# Reading mutations in a minibinder against CopC

The target is the copper resistance protein CopC from Rhodospirillales. The site is a set of strands and adjoining loops, where aromatic and aliphatic side chains lie among charged ones.

Target sequence: MIPRRAMFGAPLLIAGPARAHSELRSSEPANGARLTSPPEMLTLRFNEGVWLTAVTLHDEAGRSVRLPLSRDITPRPIEQLAAPALGTGAWRLEWRAISADGHPVRGTIRFTIAPMP

Starting minibinder, 67 residues in three helices: SDRALEAAVMREILANPEMLDILFDELAEAERQSRISGPGEDRAYRRLMHRIVRRVRREYRRRRAAQ

The predicted pose of the binder on its target:
Amino acid sequence: MIPRRAMFGAPLLIAGPARAHSELRSSEPANGARLTSPPEMLTLRFNEGVWLTAVTLHDEAGRSVRLPLSRDITPRPIEQLAAPALGTGAWRLEWRAISADGHPVRGTIRFTIAPMP
Amino acid sequence: SDRALEAAVMREILANPEMLDILFDELAEAERQSRISGPGEDRAYRRLMHRIVRRVRREYRRRRAAQ
Repeated sequence: MIPRRAMFGAPLLIAGPARAHSELRSSEPANGARLTSPPEMLTLRFNEGVWLTAVTLHDEAGRSVRLPLSRDITPRPIEQLAAPALGTGAWRLEWRAISADGHPVRGTIRFTIAPMP
Repeated sequence: SDRALEAAVMREILANPEMLDILFDELAEAERQSRISGPGEDRAYRRLMHRIVRRVRREYRRRRAAQ
């Protein structure tokens, strides 16, 4: 008979820490950034190593380009990519990654480029 | 499970953008179906991953044969 205070639903003998899913910690451009010049580099920083599998940039007209990625088998917490030539306007960066424990994660970074004369 | 074989297959997938897209889609579907979950389920998770990897390779070959 199991006392009510010992009812956690899972055996306590499997007491490893709860696994956190990968998440994007920060980016450059930051989500929501307003830039006065096109970035030369795109940086994605995750809370743990990931396999970045896709990065796609979308302009306001819905045109898109998929960026080339390194094919390194080592998961990395920080990914830097050369930015293509980006015109003025609103941009959406879609990214996809697989955490080192095999979970798929994805997200979007939005930024604008509005140079001042 | 064979860690060396799993690493070799993962390396093949990581080198191929189409296989990566298939892998991501299979993992996302498995997660949507709640077939990927938290700690304490490593054995079931490993069986699922082996099946997904085989499906990725099969689907890739099918798409290549249709080209």

All structures and effects on binding described here are computed predictions, and none is a laboratory measurement. Each variant is built on the current lead, initially the starting design, and its mutations are kept only if it ranks higher.

## 1. F24H

Is F24H a help, a hindrance, or neither for binding CopC?

A predicted hindrance. Binder Phe24, in helix 2, rests against target Arg96, Pro104 and Arg106. With histidine, no reliable complex emerges. The smaller, more polar ring may cover the proline and the arginine stems less well.

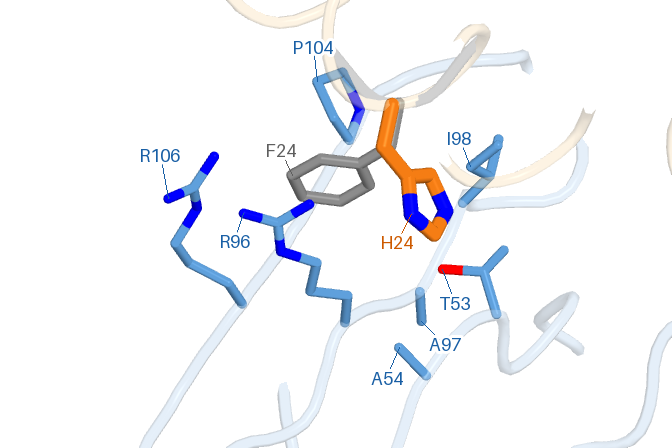
F24H overlaid on the lead's pose near target Arg96, Pro104 and Arg106, with the old side chain gray, the new one orange and target residues blue. The close-ups each come from a single predicted structure, whose polar contacts are dashed; the description keeps to bonds found in a majority of the models.

## 2. L14K and D21N

Would the L14K, D21N variant bind more weakly than the current lead, or more strongly?

More weakly, by prediction. Binder loop residue Leu14 contacts target Trp51 and Ile73, while Asp21 in helix 2 forms a salt bridge with target Arg66. The variant's placement is uncertain. Either charging a nonpolar contact or neutralizing the bridge could be responsible.

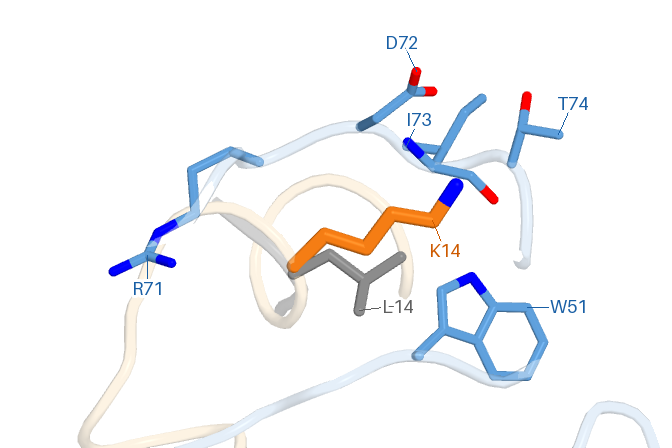
L14K overlaid on the lead's pose near target Trp51 and Ile73.

## 3. F24T

Does F24T improve recognition of CopC?

No, predicted recognition worsens, and the binder has no dependable pose. Short, branched threonine probably cannot span target Arg96, Pro104 and Arg106 as phenylalanine does, and it suits a helix less well.

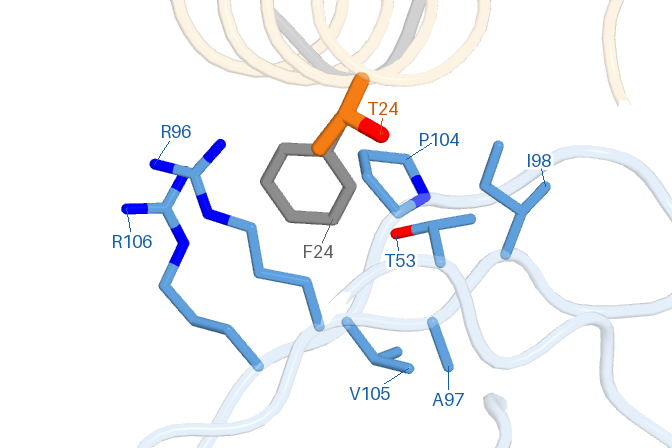
F24T overlaid on the lead's pose near target Arg96, Pro104 and Arg106.

## 4. D21W

In which direction, if any, does D21W move binding?

Downward, as computed. Tryptophan has no charge to sustain the salt bridge from binder position 21 to target Arg66. That is a plausible cause, though the complex is too uncertain to show where the ring goes.

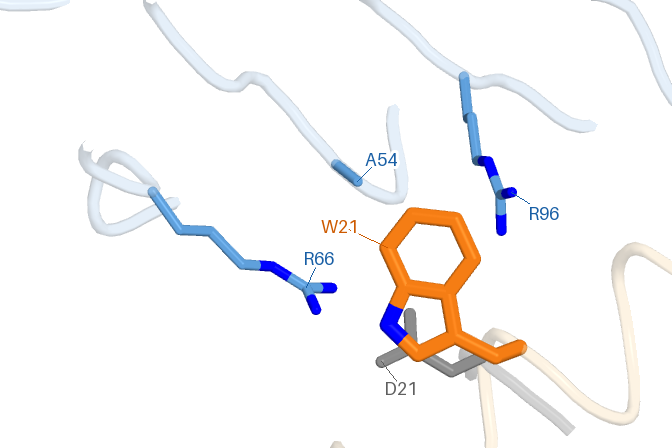
D21W overlaid on the lead's pose near target Ala54, Arg66 and Arg96.

## 5. F24D

Is binding lower or higher after F24D?

Lower, in the prediction, with no trustworthy pose. An acid might seem a natural partner for target Arg96 and Arg106, but aspartate removes the ring that lies against them. Together with histidine and threonine, it suggests that binder position 24 needs a broad packing surface.

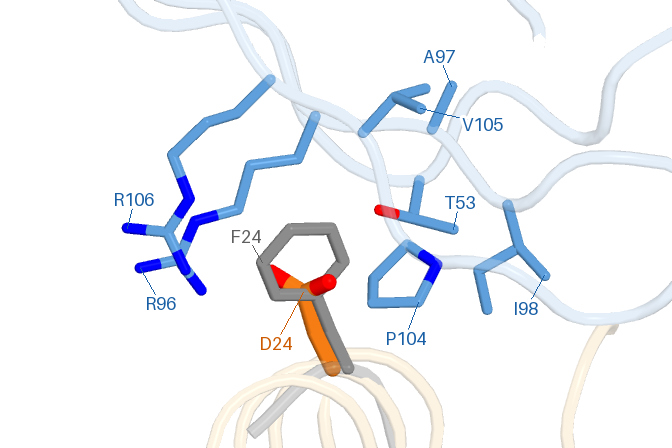
F24D overlaid on the lead's pose near target Arg96, Pro104 and Arg106.

## 6. D25Y

What is the verdict on D25Y: help, hindrance, or neither?

A hindrance to modelled binding. Binder Asp25, in helix 2, has no consistent target contact in this lead, and the variant cannot be placed reliably, so contacts do not explain the result.

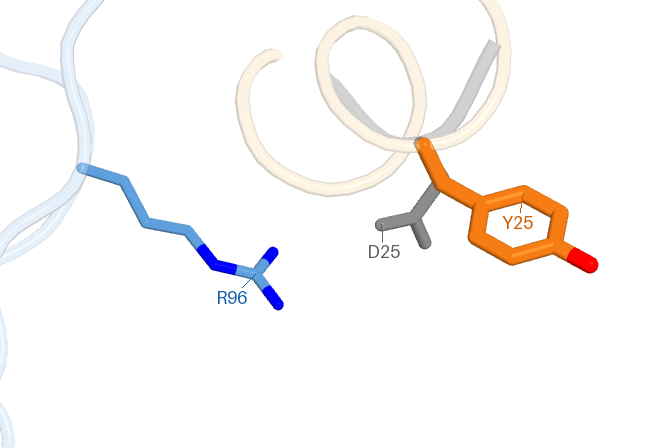
D25Y overlaid on the lead's pose near target Arg96.

## 7. F24W

Would the F24W variant bind more weakly than the current lead, or more strongly?

More strongly, by prediction, and it becomes the lead. Binder Trp24 keeps the contacts with target Arg96, Pro104 and Arg106, adds Val105, and hydrogen-bonds to the backbone of Ala97 and Val105. The pose shifts, and binder Glu31 gains a hydrogen bond to target His103. Tryptophan probably suits this spot because it combines a larger aromatic face with an NH donor.

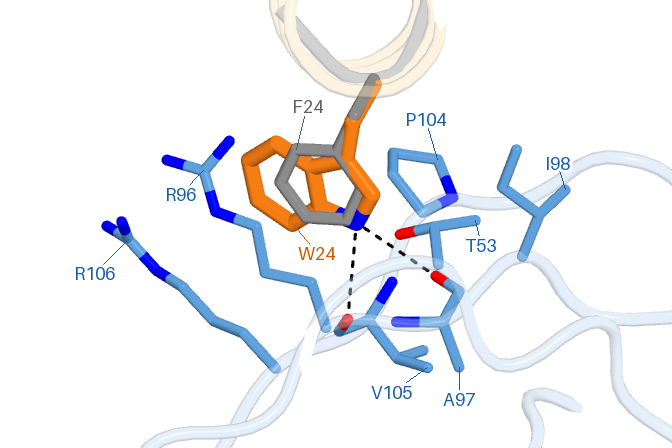
F24W among target Arg96, Ala97, Pro104, Val105 and Arg106.

## 8. L27I and S37Q

Do L27I and S37Q together improve recognition?

No, computed recognition worsens. Binder Leu27, in helix 2, sits against target Ile98 and Pro104, while binder loop residue Ser37 only grazes target His103. Isoleucine's branching near the backbone may spoil the fit, but paired mutations and an unresolved pose leave the cause open.

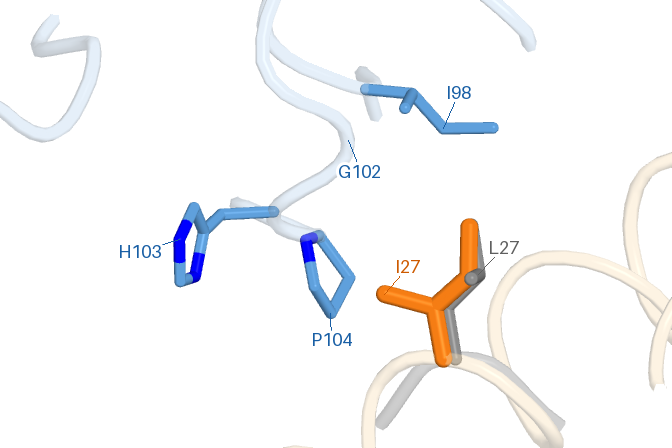
L27I overlaid on the lead's pose near target Ile98 and Pro104.

## 9. R11V and D21W

Which way, if any, does binding move with R11V and D21W?

Sharply downward, in the prediction. In the lead, Arg11 in helix 1 lies against target Ile73, and binder Asp21 pairs with target Arg66. Valine shortens the first side chain and tryptophan removes the second's charge. No reliable pose shows which matters more.

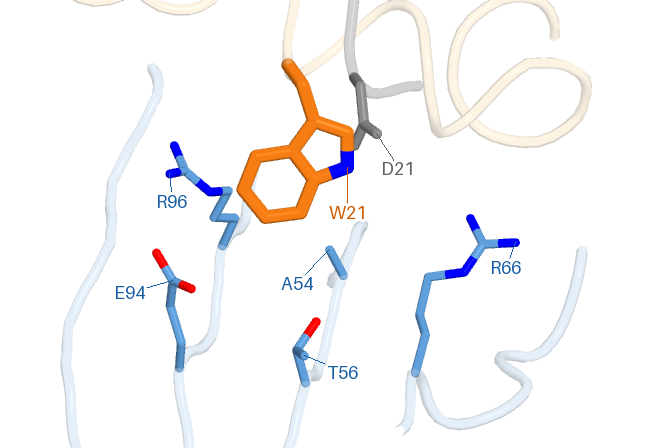
D21W near target Arg66, Glu94 and Arg96.

## 10. D21W

Is binding lower or higher after D21W alone on the current lead?

Far lower, as modelled, again without a credible pose. D21W thus needs no help from R11V to cause a large drop. The salt bridge to target Arg66 appears to matter even with binder Trp24 in place.

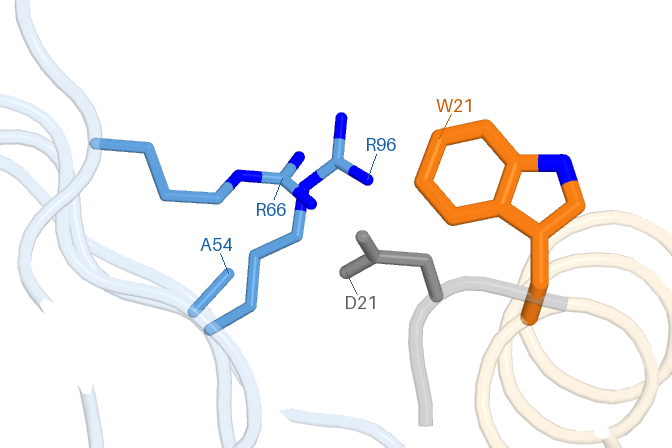
D21W near target Ala54, Arg66 and Arg96.

## 11. A28T

Does A28T help binding, hinder it, or do neither?

It hinders predicted binding. Alanine and threonine at this helix 2 position both merely brush target Pro104. The binder shifts, bringing its Met49 against target Gly102 but breaking the hydrogen bond from its Trp24 to target Val105. The branched side chain may unsettle the tryptophan one turn away.

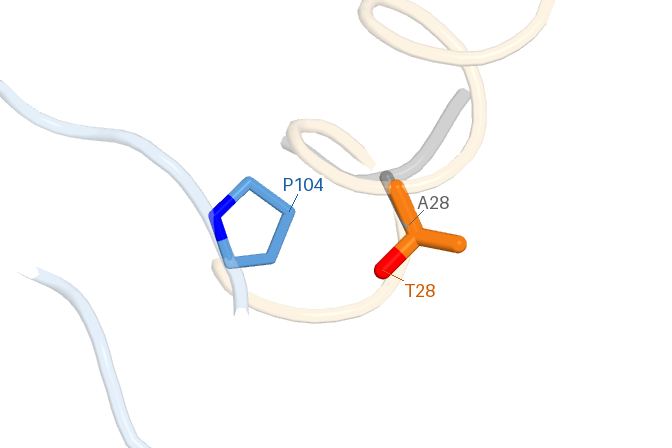
A28T beside target Pro104.

## 12. W24Y and L27Y

Would the W24Y, L27Y variant bind more weakly or more strongly?

Much more weakly, by prediction, and its placement is unresolved. Tyrosine at binder position 24 may fail to reproduce tryptophan's packing and backbone hydrogen bonding. At position 27 it may crowd target Ile98 and Pro104, where leucine fits. The effects cannot be separated.

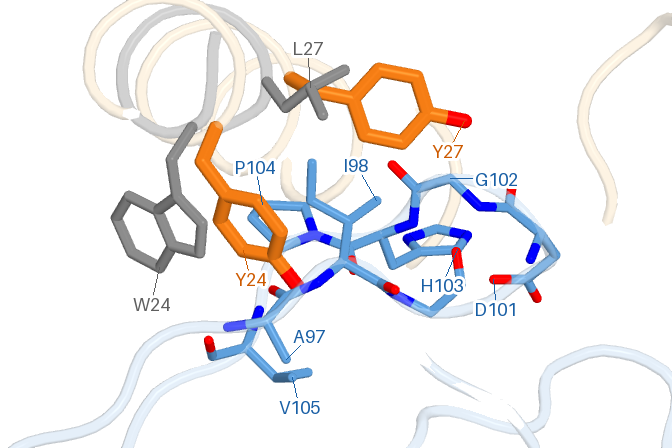
W24Y and L27Y overlaid on the lead's pose near target Ala97, Ile98, Pro104 and Val105.

## 13. L27V

Does L27V improve recognition of CopC?

No, modelled recognition worsens. Binder Leu27 reaches target Ile98 and Pro104, whereas valine retains only Pro104, and the binder adopts a different pose. Leucine's extra length seems necessary to bridge this nonpolar patch.

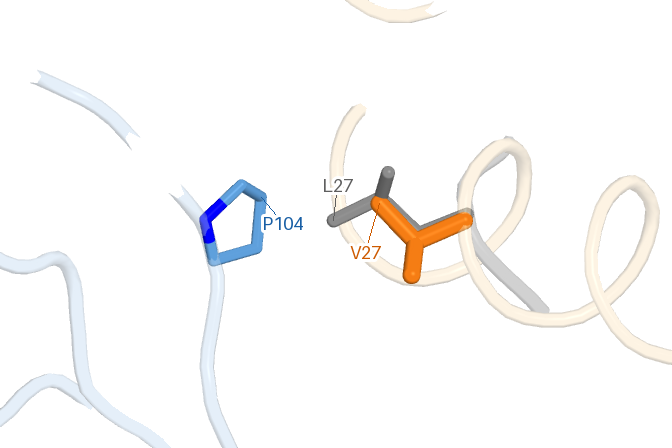
L27V beside target Pro104, with the old binder overlaid on the new pose.

## 14. A28G

In which direction, if any, does A28G move binding?

Downward, as computed. Glycine, like alanine, scarcely meets target Pro104, but the pose shifts. Binder Tyr45 gains contact with target Asp101, while binder Trp24 loses its hydrogen bonds to the target backbone. A salt bridge present in this lead, from binder Asp25 to target Arg96, also breaks. Glycine's flexibility may loosen helix 2.

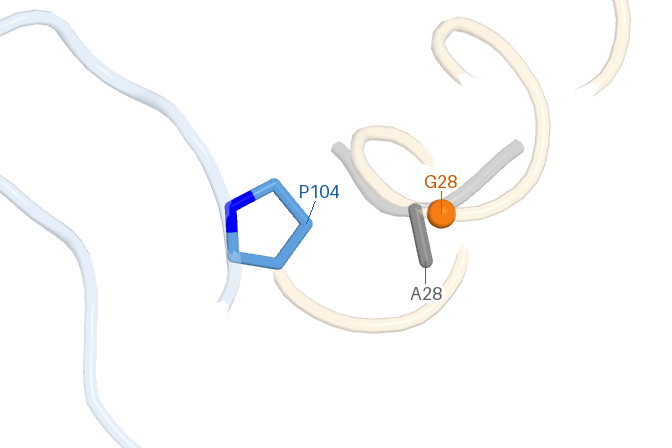
A28G beside target Pro104.

## 15. A28E

Is binding lower or higher after A28E?

Lower, in the prediction. Where alanine only skims target Pro104, glutamate forms a salt bridge with target Arg106. However, the binder shifts and its Trp24 no longer packs against target Val105. Every replacement of binder Ala28 costs Trp24 a contact, suggesting that alanine's value lies in keeping that ring seated.

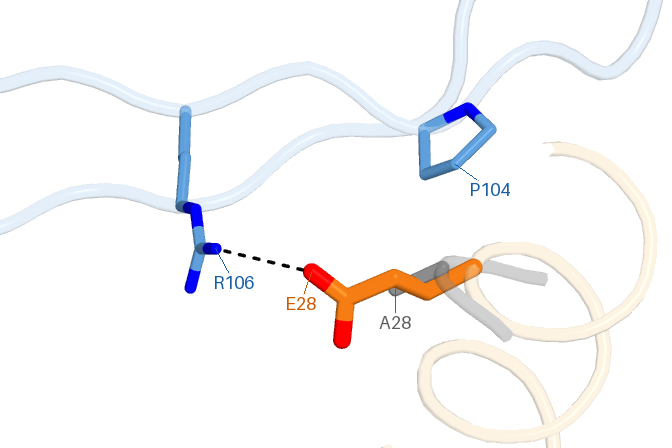
A28E near target Pro104 and Arg106.

## 16. S37P

Is S37P a help, a hindrance, or neither?

A large predicted help, and the variant becomes the lead. Binder Ser37 grazes target His103, while proline makes no lasting target contact. As the pose shifts, binder Pro17 meets target Arg66 and binder Leu20 meets target Trp51, while binder Arg11 and Leu23 leave target Ile73 and Ile98, respectively. These exchanges do not readily explain so large a gain. Proline may stiffen the loop in a favorable shape.

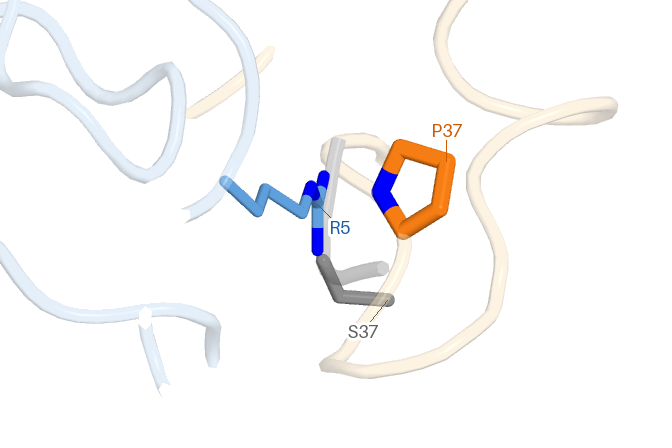
S37P with target Arg5, the old binder overlaid on the new pose.

## 17. E6V and A15R

Would the E6V, A15R variant bind more weakly than the current lead, or more strongly?

More weakly, as modelled. Glu6 in helix 1 has no steady target partner, whereas valine reaches target Trp51. In the binder's loop, Arg15 lies against target Arg71, which alanine hardly touches. But the binder shifts, and its Leu14 and Leu20 lose target Trp51, so the new contacts may not repay the lost ones.

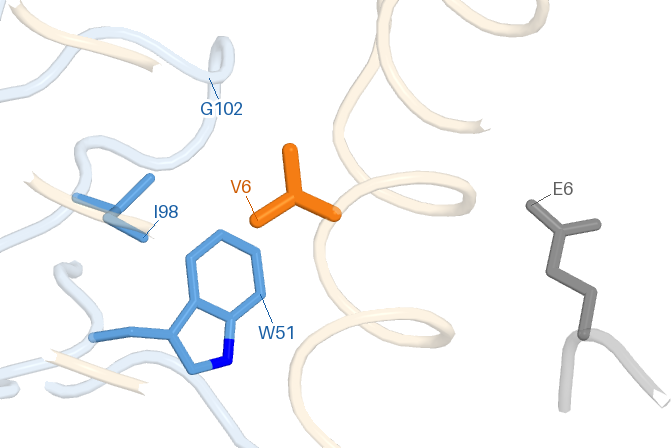
E6V near target Trp51 and Ile98, with the old binder overlaid on the new pose.

## 18. D2R and E6V

Do D2R and E6V together improve recognition?

Yes, predicted recognition improves, and both mutations join the lead. Neither original acid in helix 1 holds a target contact. Binder Arg2 now rests on target Asp101 and hydrogen-bonds to its backbone, while binder Val6 meets target Trp51 and Ile98.

In the shifted pose, binder Arg3, Met10 and Arg11 gain target Trp51, Thr53 and Ile73, respectively. Binder Leu14 loses target Trp51 and Ile73, and binder Leu20 also leaves Trp51. Broader engagement of helix 1 seems to outweigh these losses. E6V fares differently with different partners, so the credit belongs to the pair.

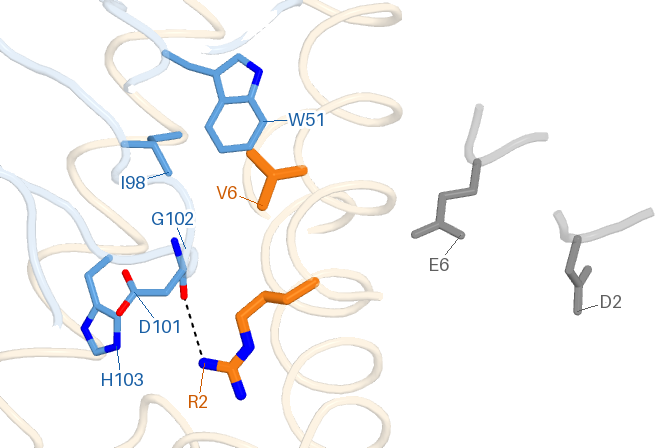
D2R and E6V near target Trp51, Ile98 and Asp101, with the old binder overlaid on the new pose.

## 19. V6E and I36M

Which way, if any, does binding move with V6E and I36M?

Steeply downward, by prediction. Binder Glu6 loses valine's hold on target Trp51 and Ile98, while loop residue Met36 keeps isoleucine's contact with target His103. The binder shifts: its Leu14 regains target Ile73, but its Arg2 loses the hydrogen bond to target Asp101, and its Arg3 and Met10 leave target Trp51. A charge facing this nonpolar patch probably dislodges helix 1, though I36M may contribute.

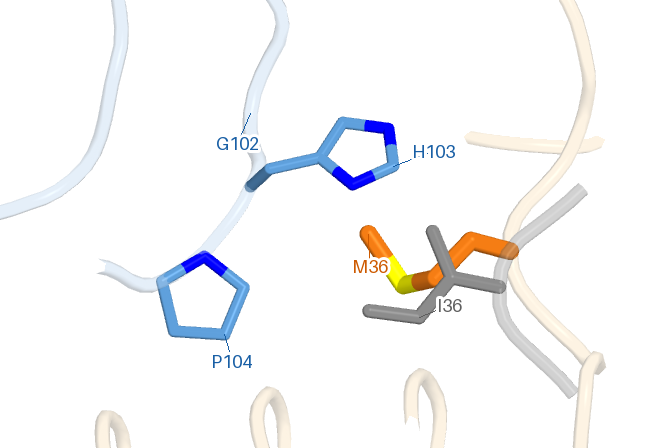
I36M near target Gly102, His103 and Pro104.

## What CopC wants from a binder

The best design is variant 18, which carries D2R, E6V, F24W and S37P. It ranks far above the start, with a confidently predicted interface.

Final sequence: SRRALVAAVMREILANPEMLDILWDELAEAERQSRIPGPGEDRAYRRLMHRIVRRVRREYRRRRAAQ

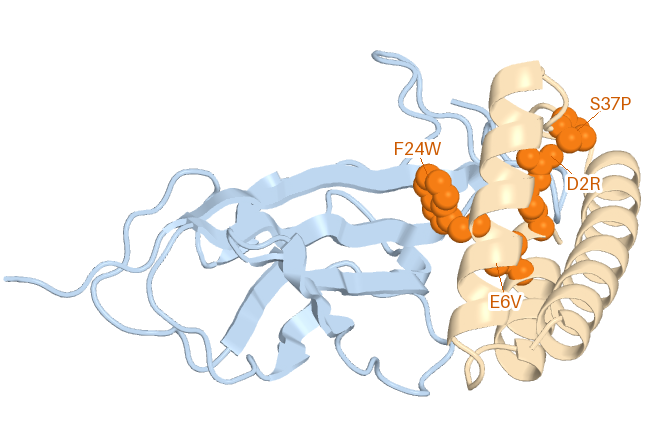
The final complex, with CopC pale blue, the binder pale orange and side chains that differ from the start as orange spheres.

The predictions favor an interface centered on helix 2. Tryptophan at binder position 24 covers target Arg96, Pro104, Val105 and Arg106 and hydrogen-bonds to the strand backbone. Around it, they favor leucine at 27 for target Ile98 and Pro104, alanine at 28, and aspartates at 21 and 25 for target Arg66 and Arg96.

On helix 1, they favor arginine at 2 near target Asp101, together with nonpolar valine at 6 against target Trp51 and Ile98. Proline is preferred at binder loop position 37, apparently for its effect on shape.

They disfavor smaller side chains at binder position 24, removing the acids at 21 or 25, shortening Leu27, and probably an acid at 6. They also warn against adding a contact, even a salt bridge, at the expense of the fit of binder Trp24.